How does a small protein hold on to a surface that is part grease and part charge? This site on orotate phosphoribosyltransferase sets leucines, valines and a phenylalanine among glutamates, arginines and lysines. A binder has to cover the nonpolar side chains while leaving the charged ones either a partner or access to water.

The target sequence is: MVEMGALKFGRFRLKSGKISNYYVDVKTALTRPEFLEEVARRFSELPLEYDRVAGLELGGVPLAVAVGLKKALPYVIIRKEEKSYGTGGRFVGEIPRGEVILIVEDVITTGGTTLSGIKAVREAGGVVKDVAVVVDREEGGREAIERDGATVHSLLTAADLLKVKREEGEN

The starting design, a 77-residue minibinder, is: NNSSSKVFFARLLYERQEVEEEIKEAAEKGEEGKKIVKERADKLVEAYEALSEEEKERNRDILRRFIKSLFREAENQ

This is the structural model for those sequences.
């Protein structure tokens, strides 16, 4: 059902004429230790196997660090763009050949950035089975990533966020 | 179940965003934010108490830290 279209824009207009934003600023929320540590705990509790945690620049970086610390695993940063100079250009850290890499994200929309990161990890010799994300906005990204061969694990979806607003009633 | 726990966590994300906005608005009017935080915290505790014991255990630490953080922020205005 395409009724989720309002969540794609992240704004609603209420009957009162006021703009209501169902969009949650996950990146800003994760600057708070209580949220970052809780997300890391929930990601760590997923029944997944991995050797290293990869975070896409920028929203994935704090998540990769926090999960890495909690699991006592190394992490790697995937740059948004490849540098023309230096070793690798796309990564800060290592992707040893054959290692299983969990990719972590704050938000997935269409999945393009995530797919680019998955491709980079695989080209370096890493194995990507799973992507963990705080919010799946349900804008096609899960489907695109899963078609590519990885499984998406989200803590929340657009539907979950919408349910909170429905339970609050009018505001 | 998982749905109720997910909704509670989503509520915490919204509450942080909304309460910060209300505290800023109160400060601009010379009003104290502690009353706003108290009212929001009471509603969150009520929602928390409605969770199952397993869901309570899963969300207890985040709720305590969240409420503490809100009062600290309101005190600093």
């Amino acid at each position: 059902m395409v009724e989720m279209g309002a969540l794609k824009f992240g704004r609603f207009r209420l009957k009162s004429g006021k703009i209501s934003n169902y969009y949650v600023d996950v990146k800003t929320a994760l600057t708070r230790p209580e949220f970052l540590e809780e997300v890391a705990r929930r990601f760590s509790e997923l029944p997944l196997e991995y050797d290293r945690v990869a975070g896409l620049e920028l929203g994935g970086v704090p998540l990769a660090v926090a999960v890495g610390l909690k699991k006592a695993l190394p992490y790697v940063i995937i740059r948004k763009e490849e540098k023309s100079y230096g070793t690798g250009g796309r990564f800060v850290g290592e992707i040893p050949r054959g290692e299983v890499i969990l990719i972590v994200e704050d938000v997935i929309t269409t999945g393009g950035t995530t797919l680019s990161g998955i491709k980079a990890v695989r080209e370096a010799g890493g194995v990507v089975k799973d992507v963990a994300v705080v919010v799946d906005r349900e804008e096609g990204g899960r489907e695109a990533i899963e078609r590519d061969g990885a499984t998406v694990h989200s803590l929340l979806t657009a539907a979950d966020l919408l349910k909170v607003k429905r339970e609050e009633g009018e505001n | 179940n998982n749905s109720s726990s997910k909704v509670f966590f989503a509520r915490l994300l919204y509450e942080r965003q909304e309460v910060e906005e209300e505290i800023k608005e109160a400060a601009e009017k010379g009003e104290e934010g502690k009353k706003i935080v108290k009212e929001r915290a009471d509603k969150l505790v009520e929602a928390y108490e409605a969770l199952s014991e397993e869901e309570k255990e899963r969300n207890r630490d985040i709720l305590r830290r969240f409420i503490k953080s809100l009062f600290r922020e309101a005190e600093n205005q």

Its first helix lies across the nonpolar patch, and its third meets the charged helix bearing target E34, E38 and R42. Every structure and every change in binding described here comes from a computational model of the interface, with nothing measured. Each round alters the best design so far, the current lead, and is judged against it.

What happens if the binder's third helix takes two leucines, I62L and R65L? I62 rests against target E34, F35 and E38, while R65 lies along E34 and forms a salt bridge with E37. The variant is expected to be a weaker binder. L62 no longer reaches F35, and L65 only grazes E34. Leucine cannot pair with a carboxylate, so the lost bridge may matter, though either replacement could be responsible.

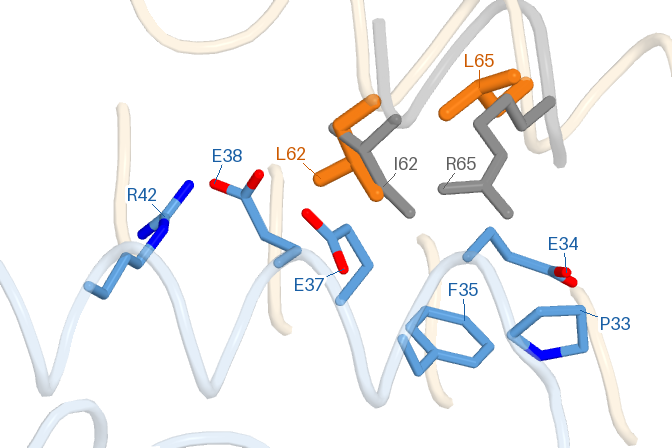
I62L and R65L beside target E34, F35, E37 and E38, with old side chains in gray, new ones in orange and target residues in blue. Each close-up shows one of several predicted models, with close polar atoms joined by dashes; the discussion ignores those that don't recur across predictions.

How about leucines for two aromatics on the first helix, F9L and Y14L? Binder F9 touches target F35, E38, V39, R42 and L156. Y14 lies among target Y22, V24, L161, V164 and K165, with hydrogen bonds to the backbone of Y22 and L161. This design is expected to be a stronger binder and becomes the current lead. L9 keeps F35, R42 and L156 and adds L155, while L14 keeps its nonpolar neighbors without the hydrogen bonds. Binder S5 now hydrogen-bonds to target R42, and binder K6 pairs with target D160. Perhaps the smaller side chains let the helix settle more snugly.

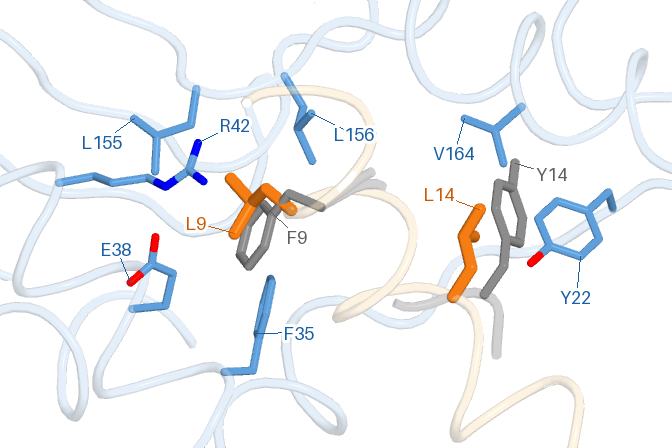
F9L and Y14L with target Y22, F35, R42, L155, L156 and V164.

Next, what do E32N and R40K do? Binder E32 sits in a loop with no lasting hold on the target; R40, on the second helix, bridges to target E168 but also lies near the positive K165. Together they are expected to give a weaker binder. Neither new side chain keeps a contact, and the links from binder S5 and K6 to target R42 and D160 disappear. These polar losses may explain the drop, but cannot be assigned to one replacement.

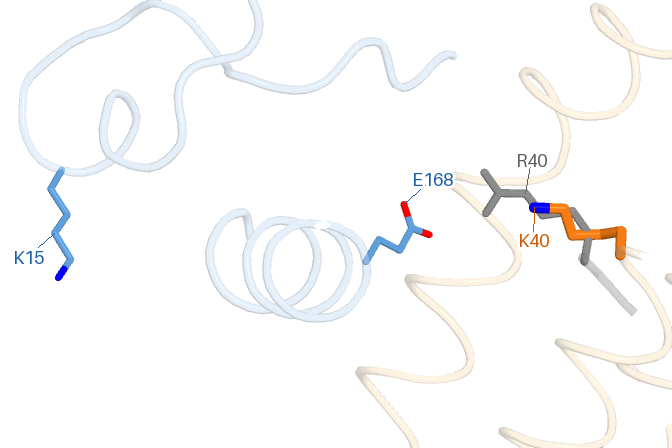
R40K near target K15 and E168.

Does E22F matter, given that binder E22, on the first helix, has no regular partner on the target? The prediction is for a much weaker binder. F22 finds no partner either, and binder K6 stops resting against target D160. The contacts do not explain so large an effect, although an exposed aromatic ring is generally a poor substitute for a well-hydrated glutamate.

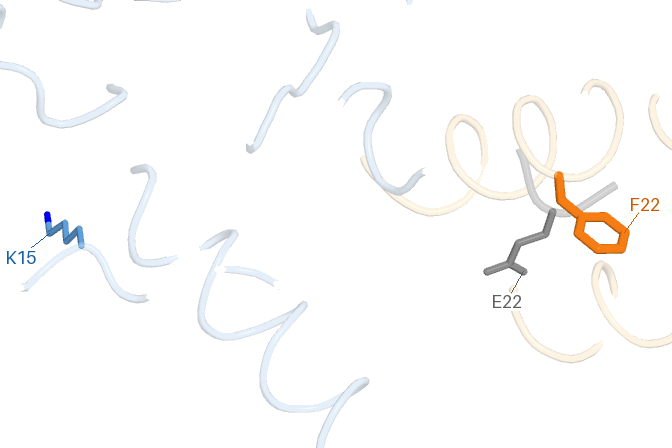
E22F with target K15.

And the pair N2S and D61E? Binder N2 is at the start of the chain and D61 in the third helix, both clear of the target. The result is expected to be an equally good binder, more or less, and the current lead stays. The new residues also make no contact, and these conservative replacements probably leave the chemistry much as it was.

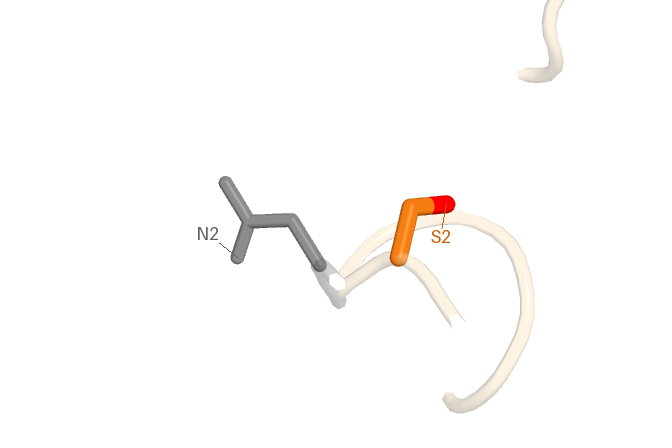
N2S, with no target residue close enough to be drawn.

What should we make of L12V with K43R? Binder L12 leans on target F35 and E38, and K43, on the second helix, forms a salt bridge with target E168. This variant is expected to be a far weaker binder. R43 preserves the bridge, but V12 loses touch with the target. Valine is shorter and less comfortable in a helix, which makes it the likelier cause, though it is never tried alone.

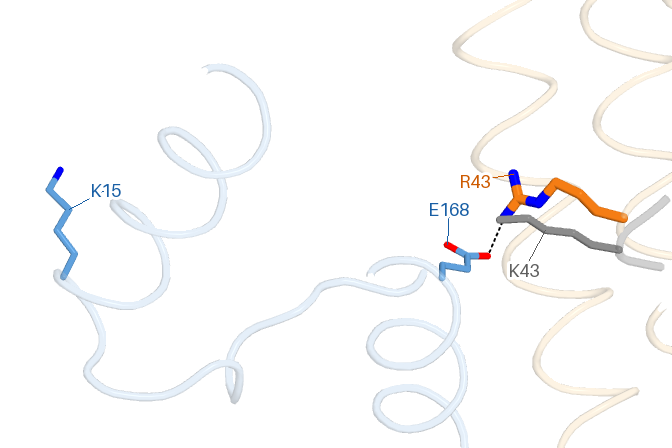
K43R near target K15 and E168.

Suppose R40K is combined with K43E: what then? In the current lead, binder R40 and K43 both pair with target E168, and R40 is also close to target K165. A stronger binder is expected, and both replacements are carried forward. K40 holds the bridge to E168 without the close approach to K165, yet E43 puts a negative charge beside E168, so the contacts do not readily explain the gain. Since R40K also appears in a losing pair, its effect evidently has to be read alongside its companion.

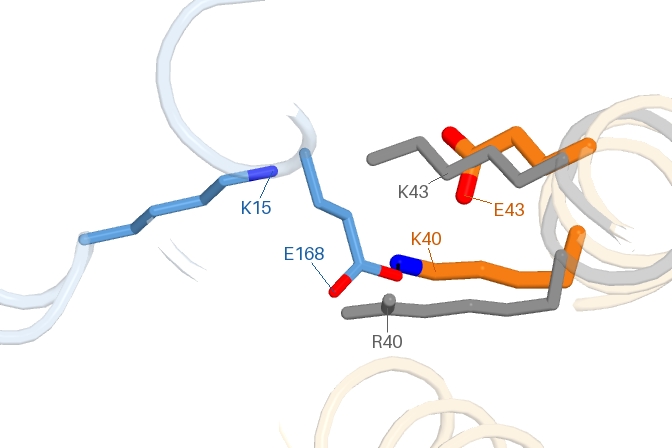
R40K and K43E near target K15 and E168.

How does the first helix respond to A10M and Q17L? Binder A10 sits against target L156, and Q17 hydrogen-bonds to the backbone of target Y23 and D25. The design is expected to be a much weaker binder. M10 reaches target L161 and V164 as well, but the binder shifts, its L9 leaves target F35 and L155, and L17 merely brushes D25 and T28. Methionine may wedge the helix out of place, and leucine has no side-chain group that can bond to the backbone.

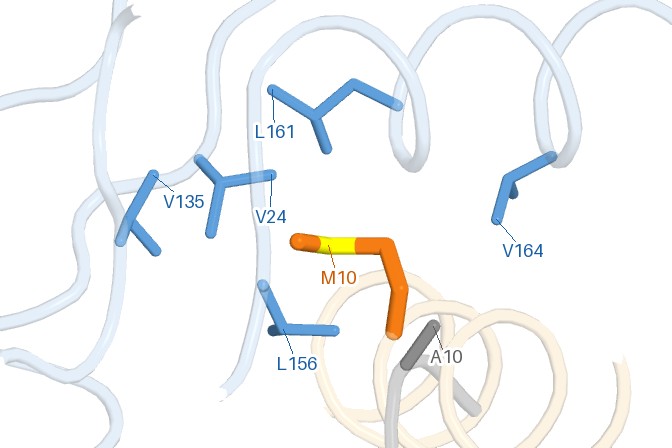
A10M among target V24, V135, L156, L161 and V164.

What difference does moving one methyl group make, as in L13I? Binder L13 nestles among target V24, V26, F35 and L161. On this change alone, the design is expected to be a far weaker binder. I13 retains only F35, and binder L9 loses target L155 and L156. Isoleucine is just as greasy but branches nearer the backbone, so this pocket appears to select for shape.

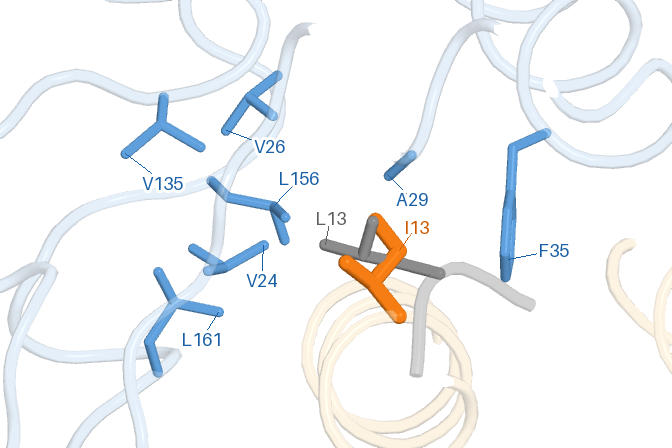
L13I among target V24, V26, F35, L156 and L161.

Now reverse two charges with E18R and K40E: which way does it go? Binder E18 pairs with target K165 while lying near E168, and binder K40 pairs with E168. The model points to a much weaker binder. R18 takes over the bridge to E168 and touches target F12, but approaches the positive K15; E40 hardly reaches K15. The new pairing apparently fails to make up for the two it displaces.

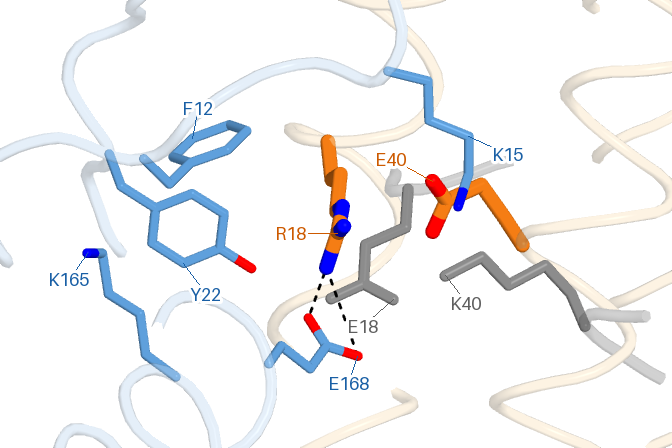
E18R and K40E with target F12, K15, K165 and E168.

What about E15T, at a first-helix position where the current lead makes no persistent contact with the target? It is expected to yield a stronger binder, and T15 is kept. Threonine makes no contact either, while binder E55 loses both an unfavorable approach to target E38 and a bridge to R41. The contacts offer no clear explanation. Binder E15 lies near target E168 in the starting design, so shedding its charge may help at a distance.

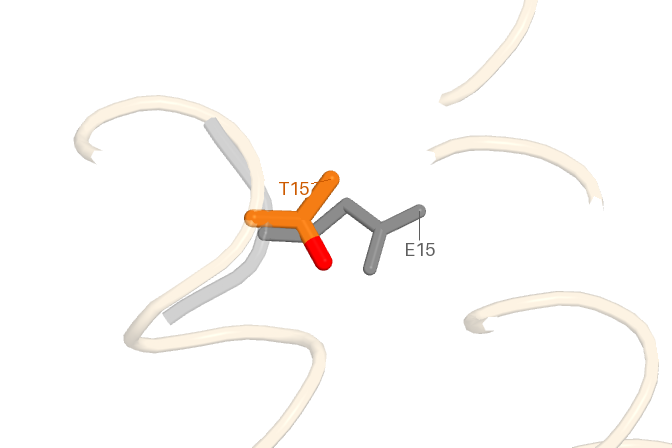
E15T, with no target residue near enough to be shown.

What follows from R58W on the third helix? Binder R58 bridges to target E45 and lies against R41, despite their like charges. The variant is expected to be neither a stronger nor a weaker binder to any clear degree, so it is not adopted. W58 still lies against R41 and hydrogen-bonds to target E38. Losing the bridge plausibly balances the new bond and the relief from repulsion.

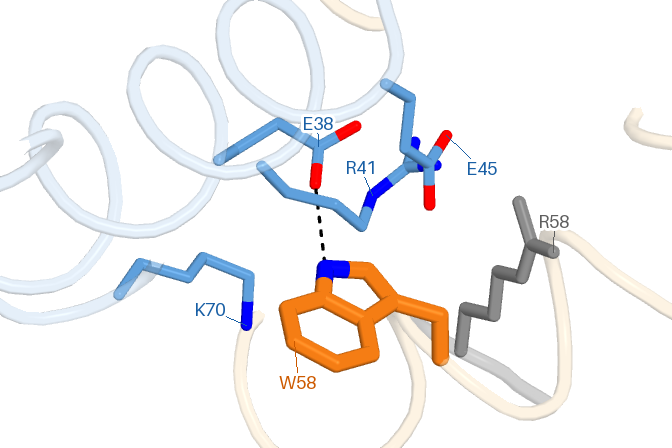
R58W with target E38, R41 and E45.

Where do Q17T and F66N take us? Binder Q17 bonds to the backbone of target Y23 and D25, and F66, on the third helix, rests against target E34. Here a far weaker binder is expected. N66 gains a hydrogen bond to E34, but T17 scarcely reaches Y23, and binder R65 and E73 lose their bridges to target E34 and R32. Threonine is polar yet probably too short to do glutamine's job; F66N may share the cost.

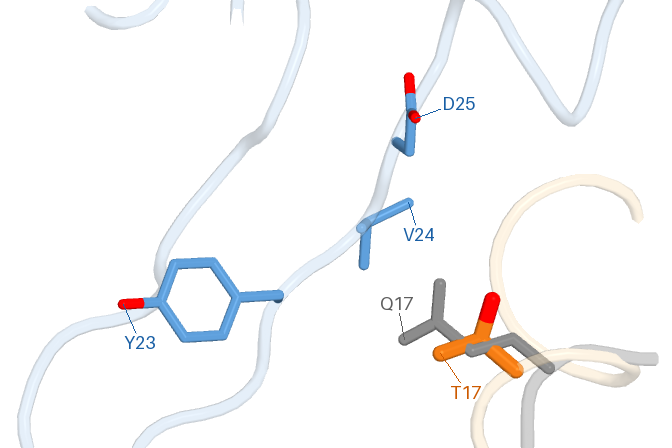
Q17T beside target Y23, V24 and D25.

How do S5N and E18F fare? Binder S5 hydrogen-bonds to target R42 through both backbone and side chain, and E18 pairs with target K165. They are expected to make a much weaker binder. N5 keeps just the backbone bond, and F18 lies against target E168. Phenylalanine removes the repulsion from E168 but also the bridge to K165, and the polar losses at both positions probably outweigh that relief.

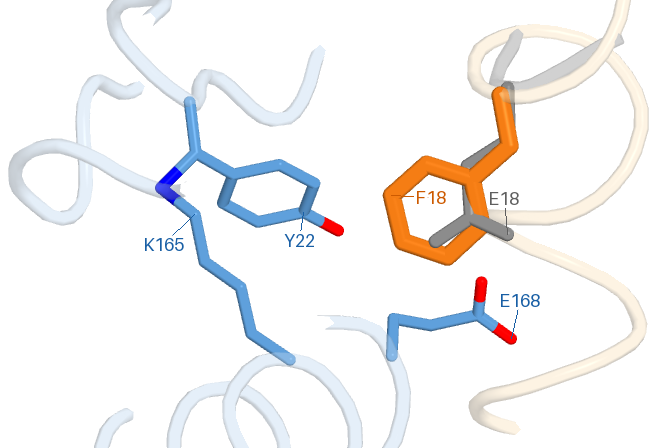
E18F with target Y22, K165 and E168.

What does adding a hydroxyl through A10S do? In the current lead, binder A10 touches target L156 and V164. The design is expected to be about as strong a binder as before, and alanine stays. S10 keeps V164 and lets go of L156. Serine is presumably small enough to fit without disturbing the helix.

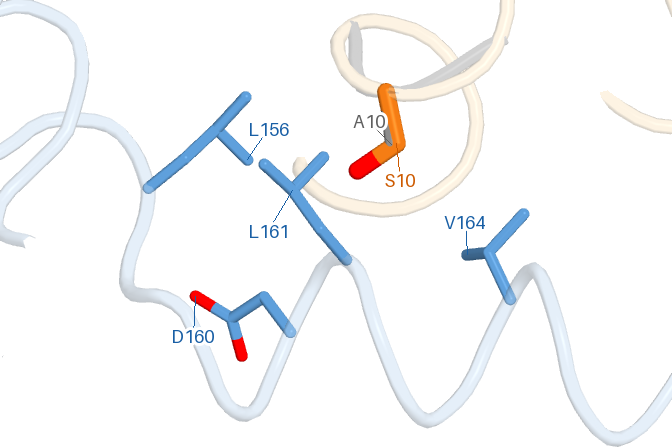
A10S among target L156, D160, L161 and V164.

And if Q17H arrives with E21P? Binder Q17 holds the backbone of target Y23 and D25, while E21, a turn further along, has no stable target contact. This pair is expected to produce a weaker binder. H17 preserves the backbone bonds and settles against Y23, V24 and D25, but binder K40 and R65 lose bridges to target E168 and E34. P21 contacts nothing on the target, yet proline disrupts helices and is a reasonable suspect.

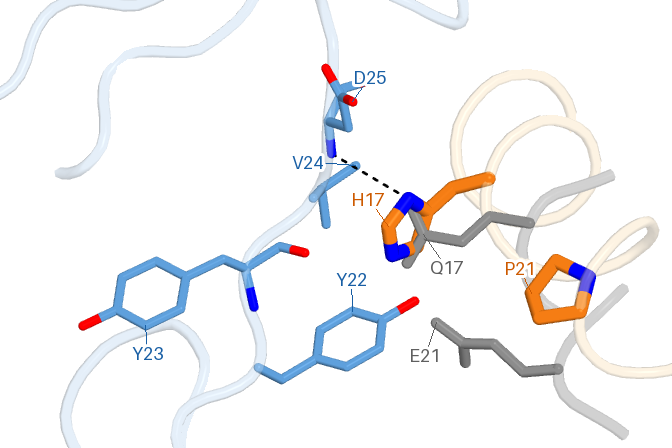
Q17H and E21P with target Y22, Y23, V24 and D25.

What comes of R11Q together with L13F? Binder R11 touches target V164 and pairs with E168, while L13 occupies the pocket of target V24, V26, F35 and L161. The outcome is expected to be a far weaker binder. Q11 loses the bridge. F13 gives up L161 and spreads to target A29, V134 and L156, as binder L9 loses F35. The ring may crowd its neighbors, though the missing bridge could also contribute.

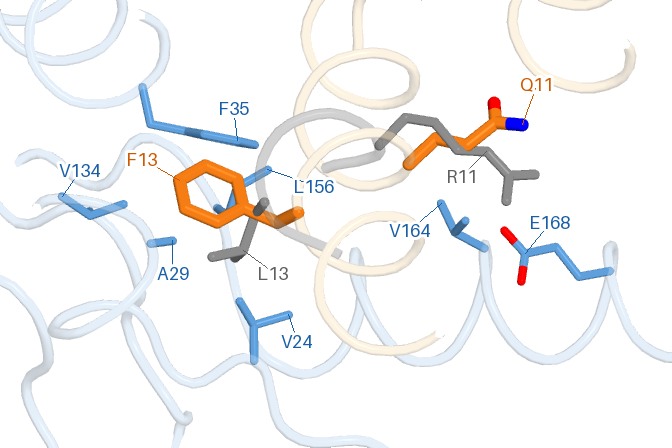
R11Q and L13F with target V24, A29, F35, V134, L156, V164 and E168.

What is the effect of R58H and I62A? Binder R58 lies against target R41 and pairs with E45, and I62 covers parts of target E34 and E38. Predicted binding is much weaker. H58 hydrogen-bonds to R41, but A62 touches only E38, and binder R65 comes away from E34. Because tryptophan is tolerated at position 58, the bulk lost at 62 seems the likelier cause, though histidine is not cleared.

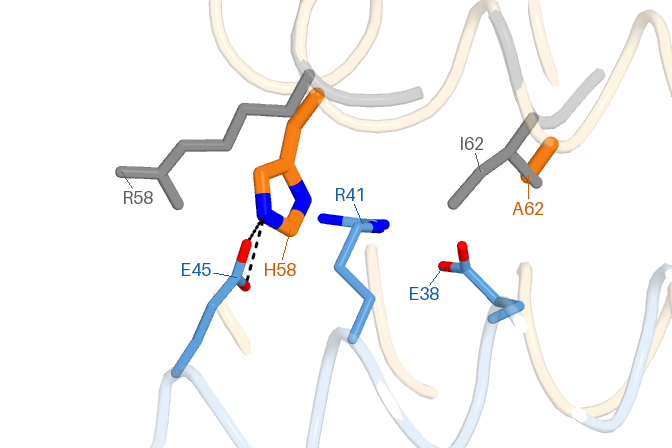
R58H and I62A with target E38, R41 and E45, the old binder laid onto the new pose.

The best design overall carries F9L, Y14L, E15T, R40K and K43E. It is expected to be a far stronger binder than the starting design, and its interface is predicted with confidence.

Its sequence is: NNSSSKVFLARLLLTRQEVEEEIKEAAEKGEEGKKIVKEKADELVEAYEALSEEEKERNRDILRRFIKSLFREAENQ

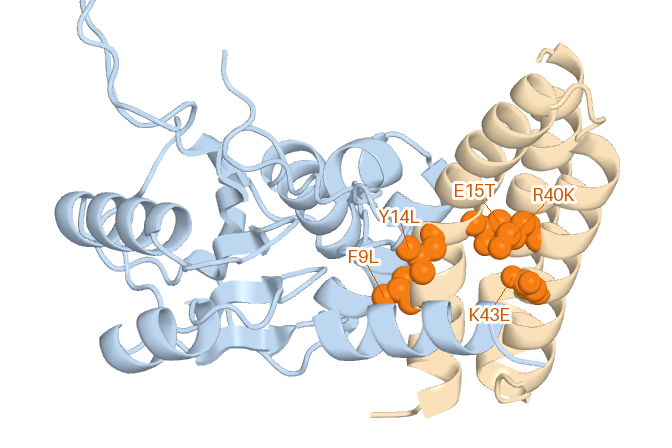
The whole final complex, with the target in pale blue, the binder in pale orange and side chains that differ from the start as orange spheres.

So what does this target want from a binder? The predictions favor a first helix that presents leucines at positions 9, 12, 13 and 14 to the patch around target V24, F35, L156 and L161. The clearest case is binder position 13, where even isoleucine fares badly. Position 10 seems to suit a small residue, alanine or serine, and position 17 a side chain long and polar enough to bond to the backbone of target Y23 and D25.

Around that core, the favored design matches binder S5 with target R42, binder K6 with target D160, binder E18 with target K165, and binder R11 and K40 with target E168. On the third helix it keeps the bulk of I62 and the positive charge of R65 facing the target's glutamates, while position 58 is more forgiving. Much of this rests on paired replacements, so individual roles remain inferences.

The predictions argue against shortening or reshaping the core leucines, trading salt bridges for hydrophobic side chains, and putting proline in the first helix. Positions with no target contact deserve care too: they favor threonine over glutamate at binder position 15, and glutamate over phenylalanine at 22.